User: The target is a histone acetyltransferase Rv0428c-like SH3 domain-containing protein from Propionibacteriales, possibly just one domain: MQLTPAHLGERVVVRRILPGESGPSGGPAMTDVLGVLEEWGQDTIRVRRADGLLVEIALADAVSGKPIPPPPQPHRRRRPAPE

The starting design is a 70-residue minibinder: QFYFNLSEELREFINWYYQIYSPDWLKSFHGDPESYIRTYTELIREYAENEEEFREFLRIFLELLKEALQ

Backbone model:
Amino acid sequence: MQLTPAHLGERVVVRRILPGESGPSGGPAMTDVLGVLEEWGQDTIRVRRADGLLVEIALADAVSGKPIPPPPQPHRRRRPAPE
Amino acid sequence: QFYFNLSEELREFINWYYQIYSPDWLKSFHGDPESYIRTYTELIREYAENEEEFREFLRIFLELLKEALQ
């Protein structure tokens, strides 16, 4: 997993397994959690979703994760150039 | 007056989108498709400036997701 405590406060995505559930292909079910990495504990992390929900994920269940780069500005303005 | 056009903004979105939705990241998803769609729709809604852009970006995302899951 590329995430570390150095990513606290950054927007991330965490791909985690859902214990006790089977995925479409017969392996463990998994889901992606997108939000701000707010806590890094000894056994868990907490990710704040944009809707305000705080999701606690066991590190043992975190299969993968990565930081999300900030989006580009929705549009760029160019000042009218003086000639 | 602005010279930004929708194709320029769409190109920037697609480039940013592929940094997040690399082929390997999409191929490894083995979970509930509705959950996956909801999670990544949050990004699209945040980026899009209006409903037309939102629908266009969402359509592209859904096509990529269908290809990855089929």

Where does it sit?

Expert: It covers target strands carrying Arg15, Asp32 and Lys66, and a proline-rich loop from Ile68 to His75. All structures and binding outcomes here are computed, not measured. Mutations name binder residues, and their contact partners belong to the target.

User: What does Glu9Asn + Tyr36His + Glu46Thr do?

Expert: Glu9 rests on Pro74, Tyr36 grazes Arg15 and Asp32, and Glu46 forms a salt bridge with Arg11. Predicted affinity increases, making this variant the baseline for comparison. Asn9 adds a hydrogen bond to the His75 backbone, and binder Tyr21 gains one to Asp32. These may outweigh losses such as the salt bridge, though no single mutation can be credited.

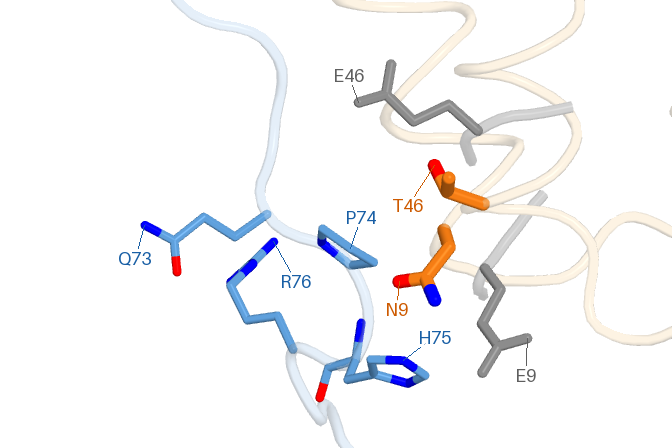
Glu9Asn and Glu46Thr near target Pro74 and His75, with old side chains gray, new ones orange and target residues blue. Throughout, dashed lines are the polar contacts of just the one model drawn; the description keeps to bonds found in a majority of the models.

User: And Trp25Met + Glu42Lys + Tyr47Asp?

Expert: Trp25 lies against Val13, Arg15, Asp32 and Lys66, and Tyr47 against Pro72 and Pro74; Glu42 has no steady partner. The variant is expected to reduce affinity sharply. No reliable pose emerges, plausibly because two aromatic surfaces disappear.

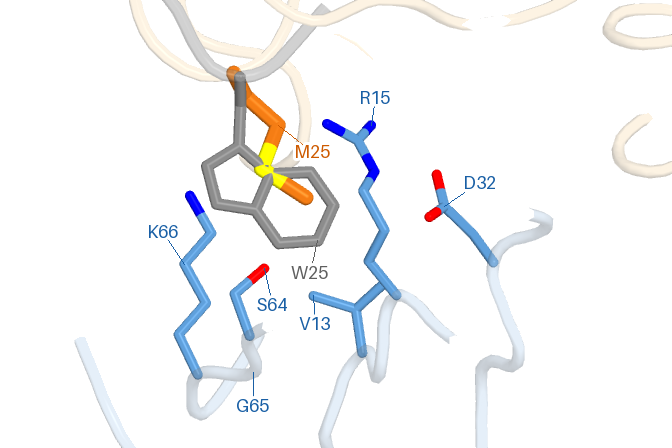
Trp25Met beside target Val13, Arg15 and Lys66.

User: What about Trp16Glu + Tyr18Leu + His30Gly?

Expert: Trp16 covers Leu34 and Pro69 through Pro72, His30 touches Met30, and Tyr18 lacks lasting contact. This comes out far behind in the prediction. Its placement is uncertain, but charged glutamate probably suits the prolines poorly.

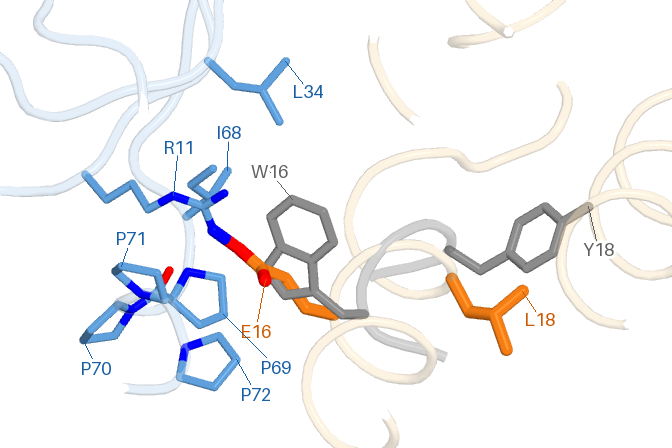
Trp16Glu and Tyr18Leu with target Leu34 and Pro69 through Pro72.

User: Glu12Lys + Gln19Lys + Tyr21Ala?

Expert: Glu12 touches Pro72, Gln19 touches Pro69, and Tyr21 hydrogen-bonds to Asp32. Predicted affinity decreases, with no dependable pose. Alanine cannot keep that bond, though the lysines may also contribute.

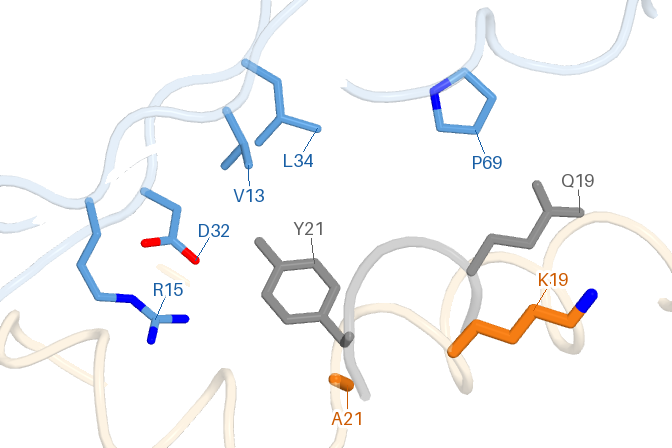
Tyr21Ala and Gln19Lys on the baseline pose, near target Asp32 and Pro69.

User: How does Trp25Thr + Gly31Thr + Ser35His fare?

Expert: Trp25 sits on the strands, Gly31 skims Pro24 and Met30, and Ser35 has no stable partner. The combination is predicted to be strongly deleterious. The binder's position is unresolved; threonine may be too small to replace tryptophan.

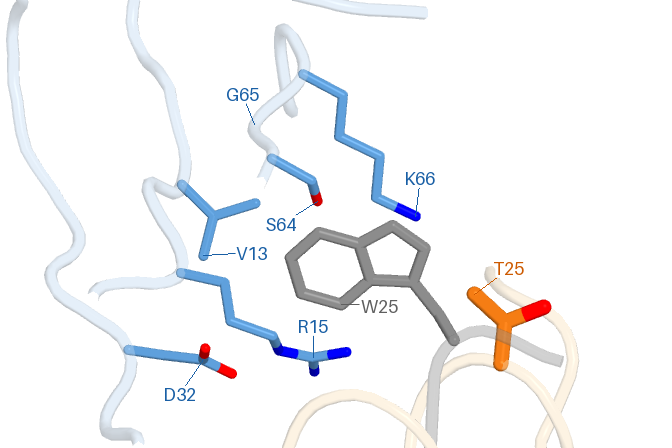
Trp25Thr on the baseline pose, near target Val13, Arg15 and Lys66.

User: And Ser28Gln alone?

Expert: Ser28 hydrogen-bonds to Arg15. The mutation is predicted to diminish binding. No trustworthy pose shows why, but glutamine may be too long for that bond.

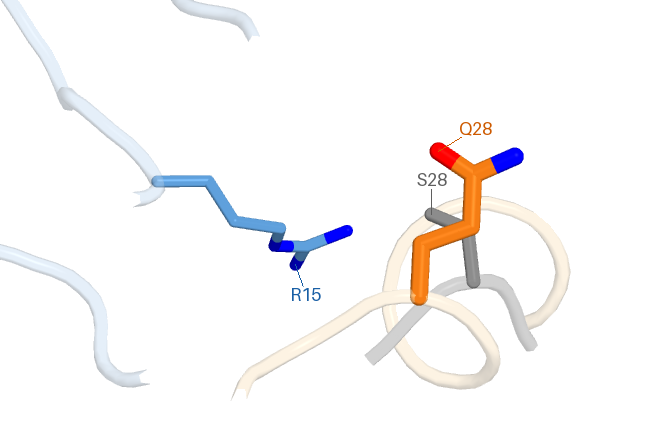
Ser28Gln on the baseline pose, beside target Arg15.

User: Glu8Gln + Asn9Leu + Ser28Tyr?

Expert: Glu8 brushes Arg76, Asn9 contacts Pro74 and His75, and Ser28 bonds to Arg15. The variant comes out behind in the prediction. The binder shifts, with Leu9 only grazing Pro72 and Tyr28 only grazing Arg15. Losing the hydrogen bonds at both positions is a likely cause.

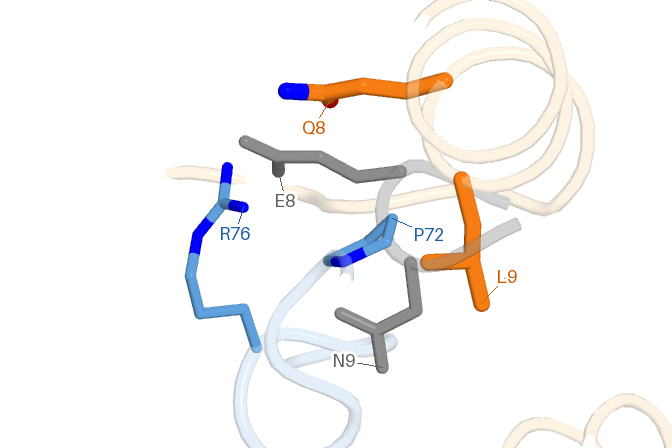
Asn9Leu and Glu8Gln near target Pro72 and Arg76, with the old binder overlaid on the new pose.

User: What about Glu12Leu + Phe13Trp + Asn50Ser?

Expert: Glu12 rests on Pro72, Phe13 just reaches it, and Asn50 has no steady contact. The set is predicted to boost binding and becomes the baseline. Binder Asn9 now also leans on His75, but the mutated positions' contacts are unchanged and do not explain the gain.

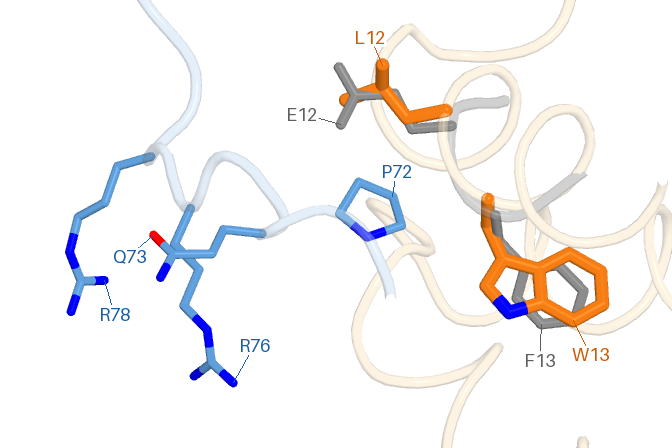
Glu12Leu and Phe13Trp near target Pro72 and Gln73.

User: Asn9Ile + Trp25Phe + Tyr40Met?

Expert: Asn9 bonds to the His75 backbone, Trp25 covers the strands, and Tyr40 meets Leu34. Predicted affinity decreases steeply, and no convincing pose remains. A smaller aromatic ring may not suffice at position 25, although the other mutations could be responsible.

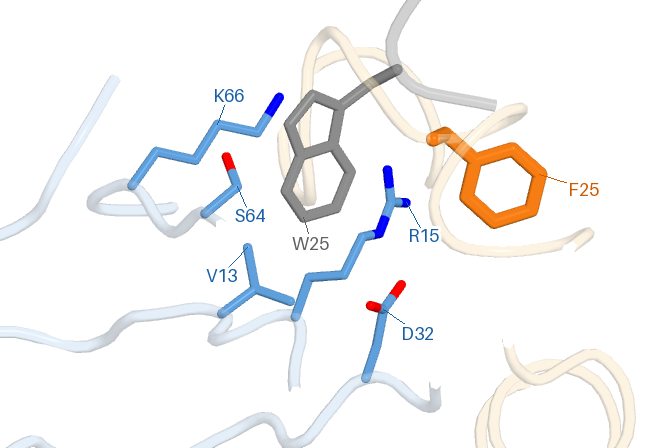
Trp25Phe on the baseline pose, near target Val13, Arg15 and Lys66.

User: And Ser28Asn + Phe29Gln + His36Glu?

Expert: Ser28 bonds to Arg15, Phe29 spans Arg15 and Met30 through Asp32, and His36 grazes Asp32. This is expected to reduce affinity greatly. The geometry is unclear, but losing a ring and putting an acid near Asp32 could both hurt.

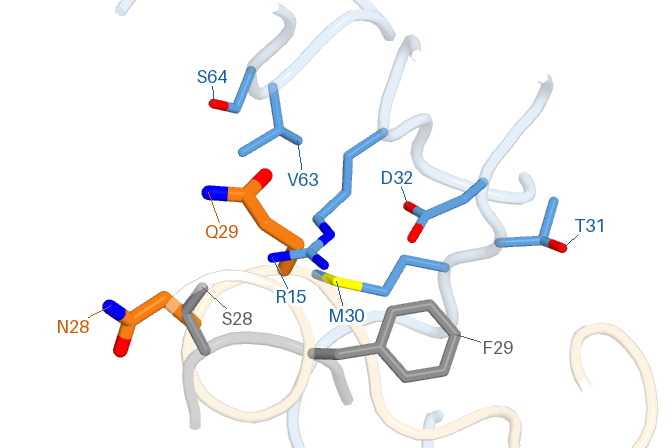
Phe29Gln and Ser28Asn on the baseline pose, near target Arg15 and Asp32.

User: How about Asn9Ser + Ile20Gln + Trp25Met?

Expert: Asn9 touches Pro74 and His75, Ile20 meets Ile68 and bonds through its backbone to Lys66, and Trp25 lies across the strands. The variant comes out far behind in the prediction. It cannot be placed reliably, perhaps because it loses hydrophobic surface.

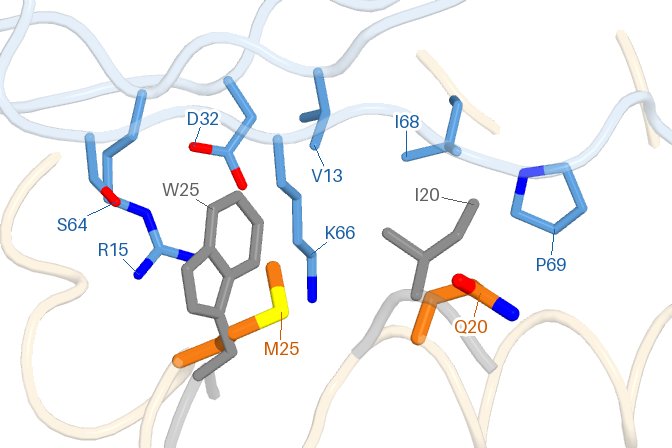
Trp25Met and Ile20Gln on the baseline pose, near target Arg15, Lys66 and Ile68.

User: Trp16Arg + Phe29Tyr + Thr46Arg?

Expert: Trp16 lines the prolines, Phe29 covers Arg15 and Met30 through Asp32, and Thr46 skims Pro74. These mutations are predicted to diminish binding severely. The pose is unsettled; arginine probably cannot reproduce tryptophan's broad, rigid face.

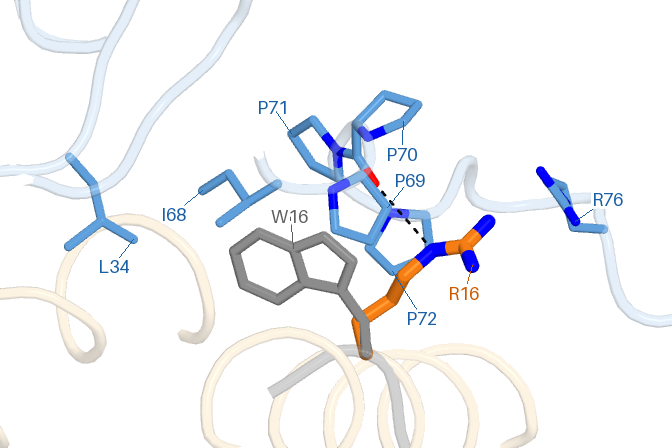
Trp16Arg beside target Leu34 and Pro69 through Pro72.

User: What does Glu8Val + Leu12Ile + Phe29His do?

Expert: Glu8 has no lasting partner, Leu12 touches Pro72, and Phe29 covers that same strand patch. The variant is predicted to be highly deleterious. Ile12 keeps Pro72, but His29 retains only Arg15 and Thr31. Binder His30 also loses Met30, and Asn9 loses Pro74 and its hydrogen bond. The smaller, more polar ring may cover the patch less well.

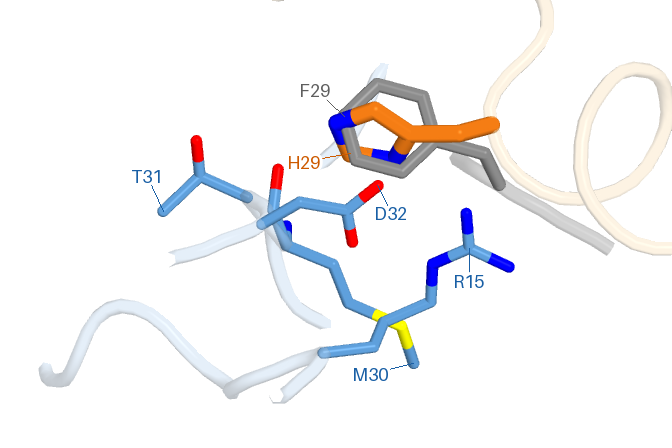
Phe29His with target Arg15, Met30, Thr31 and Asp32.

User: And Leu12Glu + His30Asn?

Expert: Leu12 rests on Pro72, and His30 on target Met30. The pair is expected to enhance affinity and joins the baseline. The restored Glu12 still touches Pro72. Asn30 contacts Gly23, hydrogen-bonds to the backbones of Ser25 and Pro28, and pairs backbone to backbone with Met30. Its compact amide seems suited to this glycine-rich loop's accessible backbone, though its effect is not isolated.

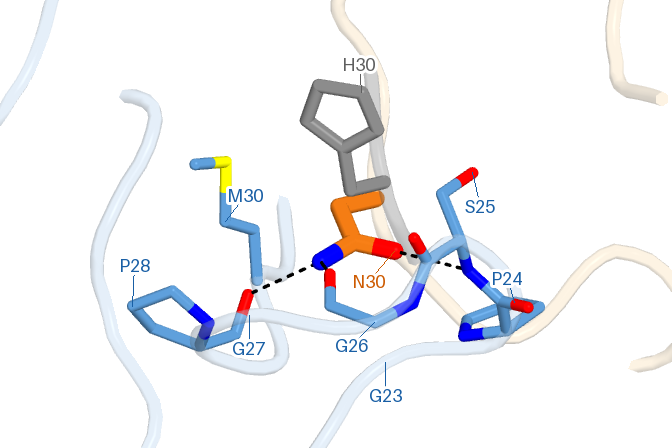
His30Asn beside target Gly23, Ser25, Pro28 and Met30.

User: Ile44Ser?

Expert: Ile44, in the third helix, makes no steady target contact. The mutation is predicted to be beneficial and is carried forward. Ser44 has no steady partner either, so contacts do not explain this.

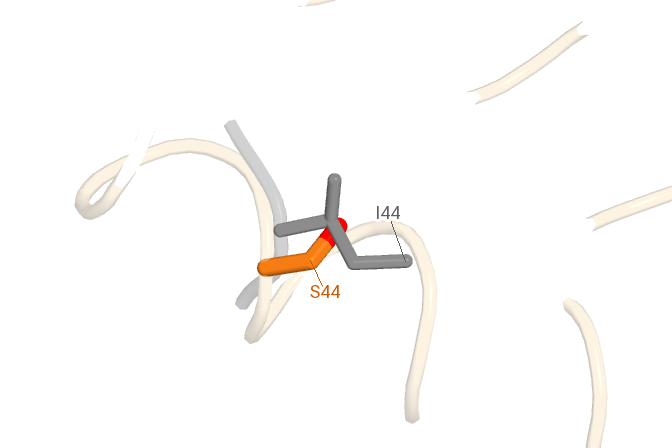
Ile44Ser, with no target residue close enough to draw.

User: Trp16Tyr?

Expert: Trp16 covers Leu34 and Pro69 through Pro72, hydrogen-bonding to the backbones of Pro69 and Pro70. Predicted affinity decreases sharply. Tyr16 still touches the prolines and bonds to Arg11, but loses Leu34 and the backbone bonds, while binder Tyr21 stops packing against Asp32. Tryptophan's larger ring and its NH donor probably both matter.

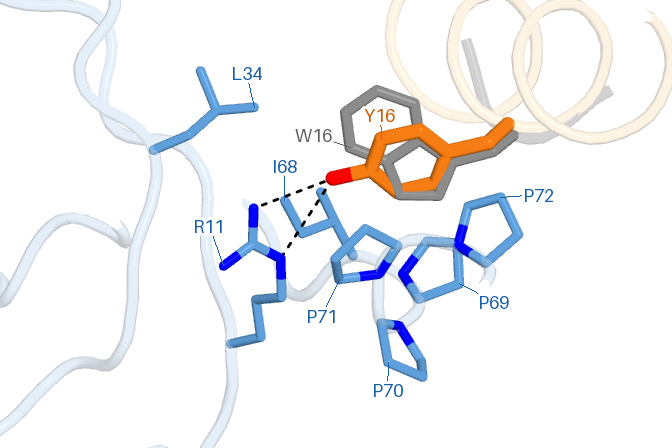
Trp16Tyr with target Arg11, Leu34 and Pro69 through Pro72.

User: Which design is best overall?

Expert: The one carrying Glu9Asn + Phe13Trp + His30Asn + Tyr36His + Ile44Ser + Glu46Thr + Asn50Ser, which comes out far ahead of the start in the prediction: QFYFNLSENLREWINWYYQIYSPDWLKSFNGDPESHIRTYTELSRTYAESEEEFREFLRIFLELLKEALQ

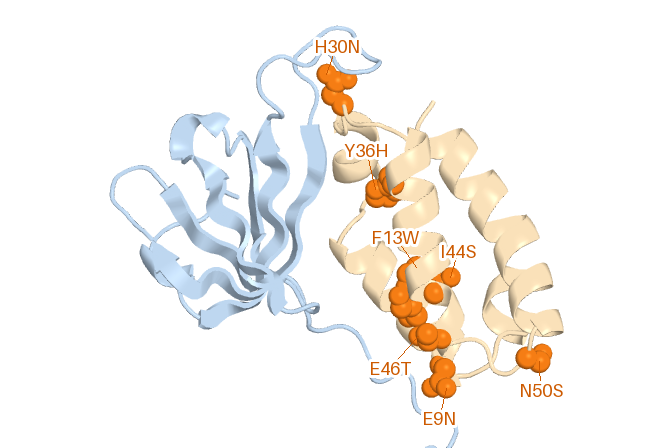
The final complex, with the target pale blue, the binder pale orange and side chains that differ from the start as orange spheres.

User: What does this target want from a binder?

Expert: The predictions favor broad aromatic side chains on two surfaces. Along the target's proline-rich loop, these are binder Trp16, for which even tyrosine is a poor substitute, and Tyr47, with hydrophobic Ile20 against Ile68. On the strands around target Arg15, they are Trp25 and Phe29, although that evidence comes from combined mutations.

Around them, the predictions favor well-placed hydrogen bonds: Tyr21 to target Asp32, small Ser28 to target Arg15, and Asn30 to the glycine-rich loop's backbone. They argue against shrinking or charging the aromatic anchors, or enlarging position 28.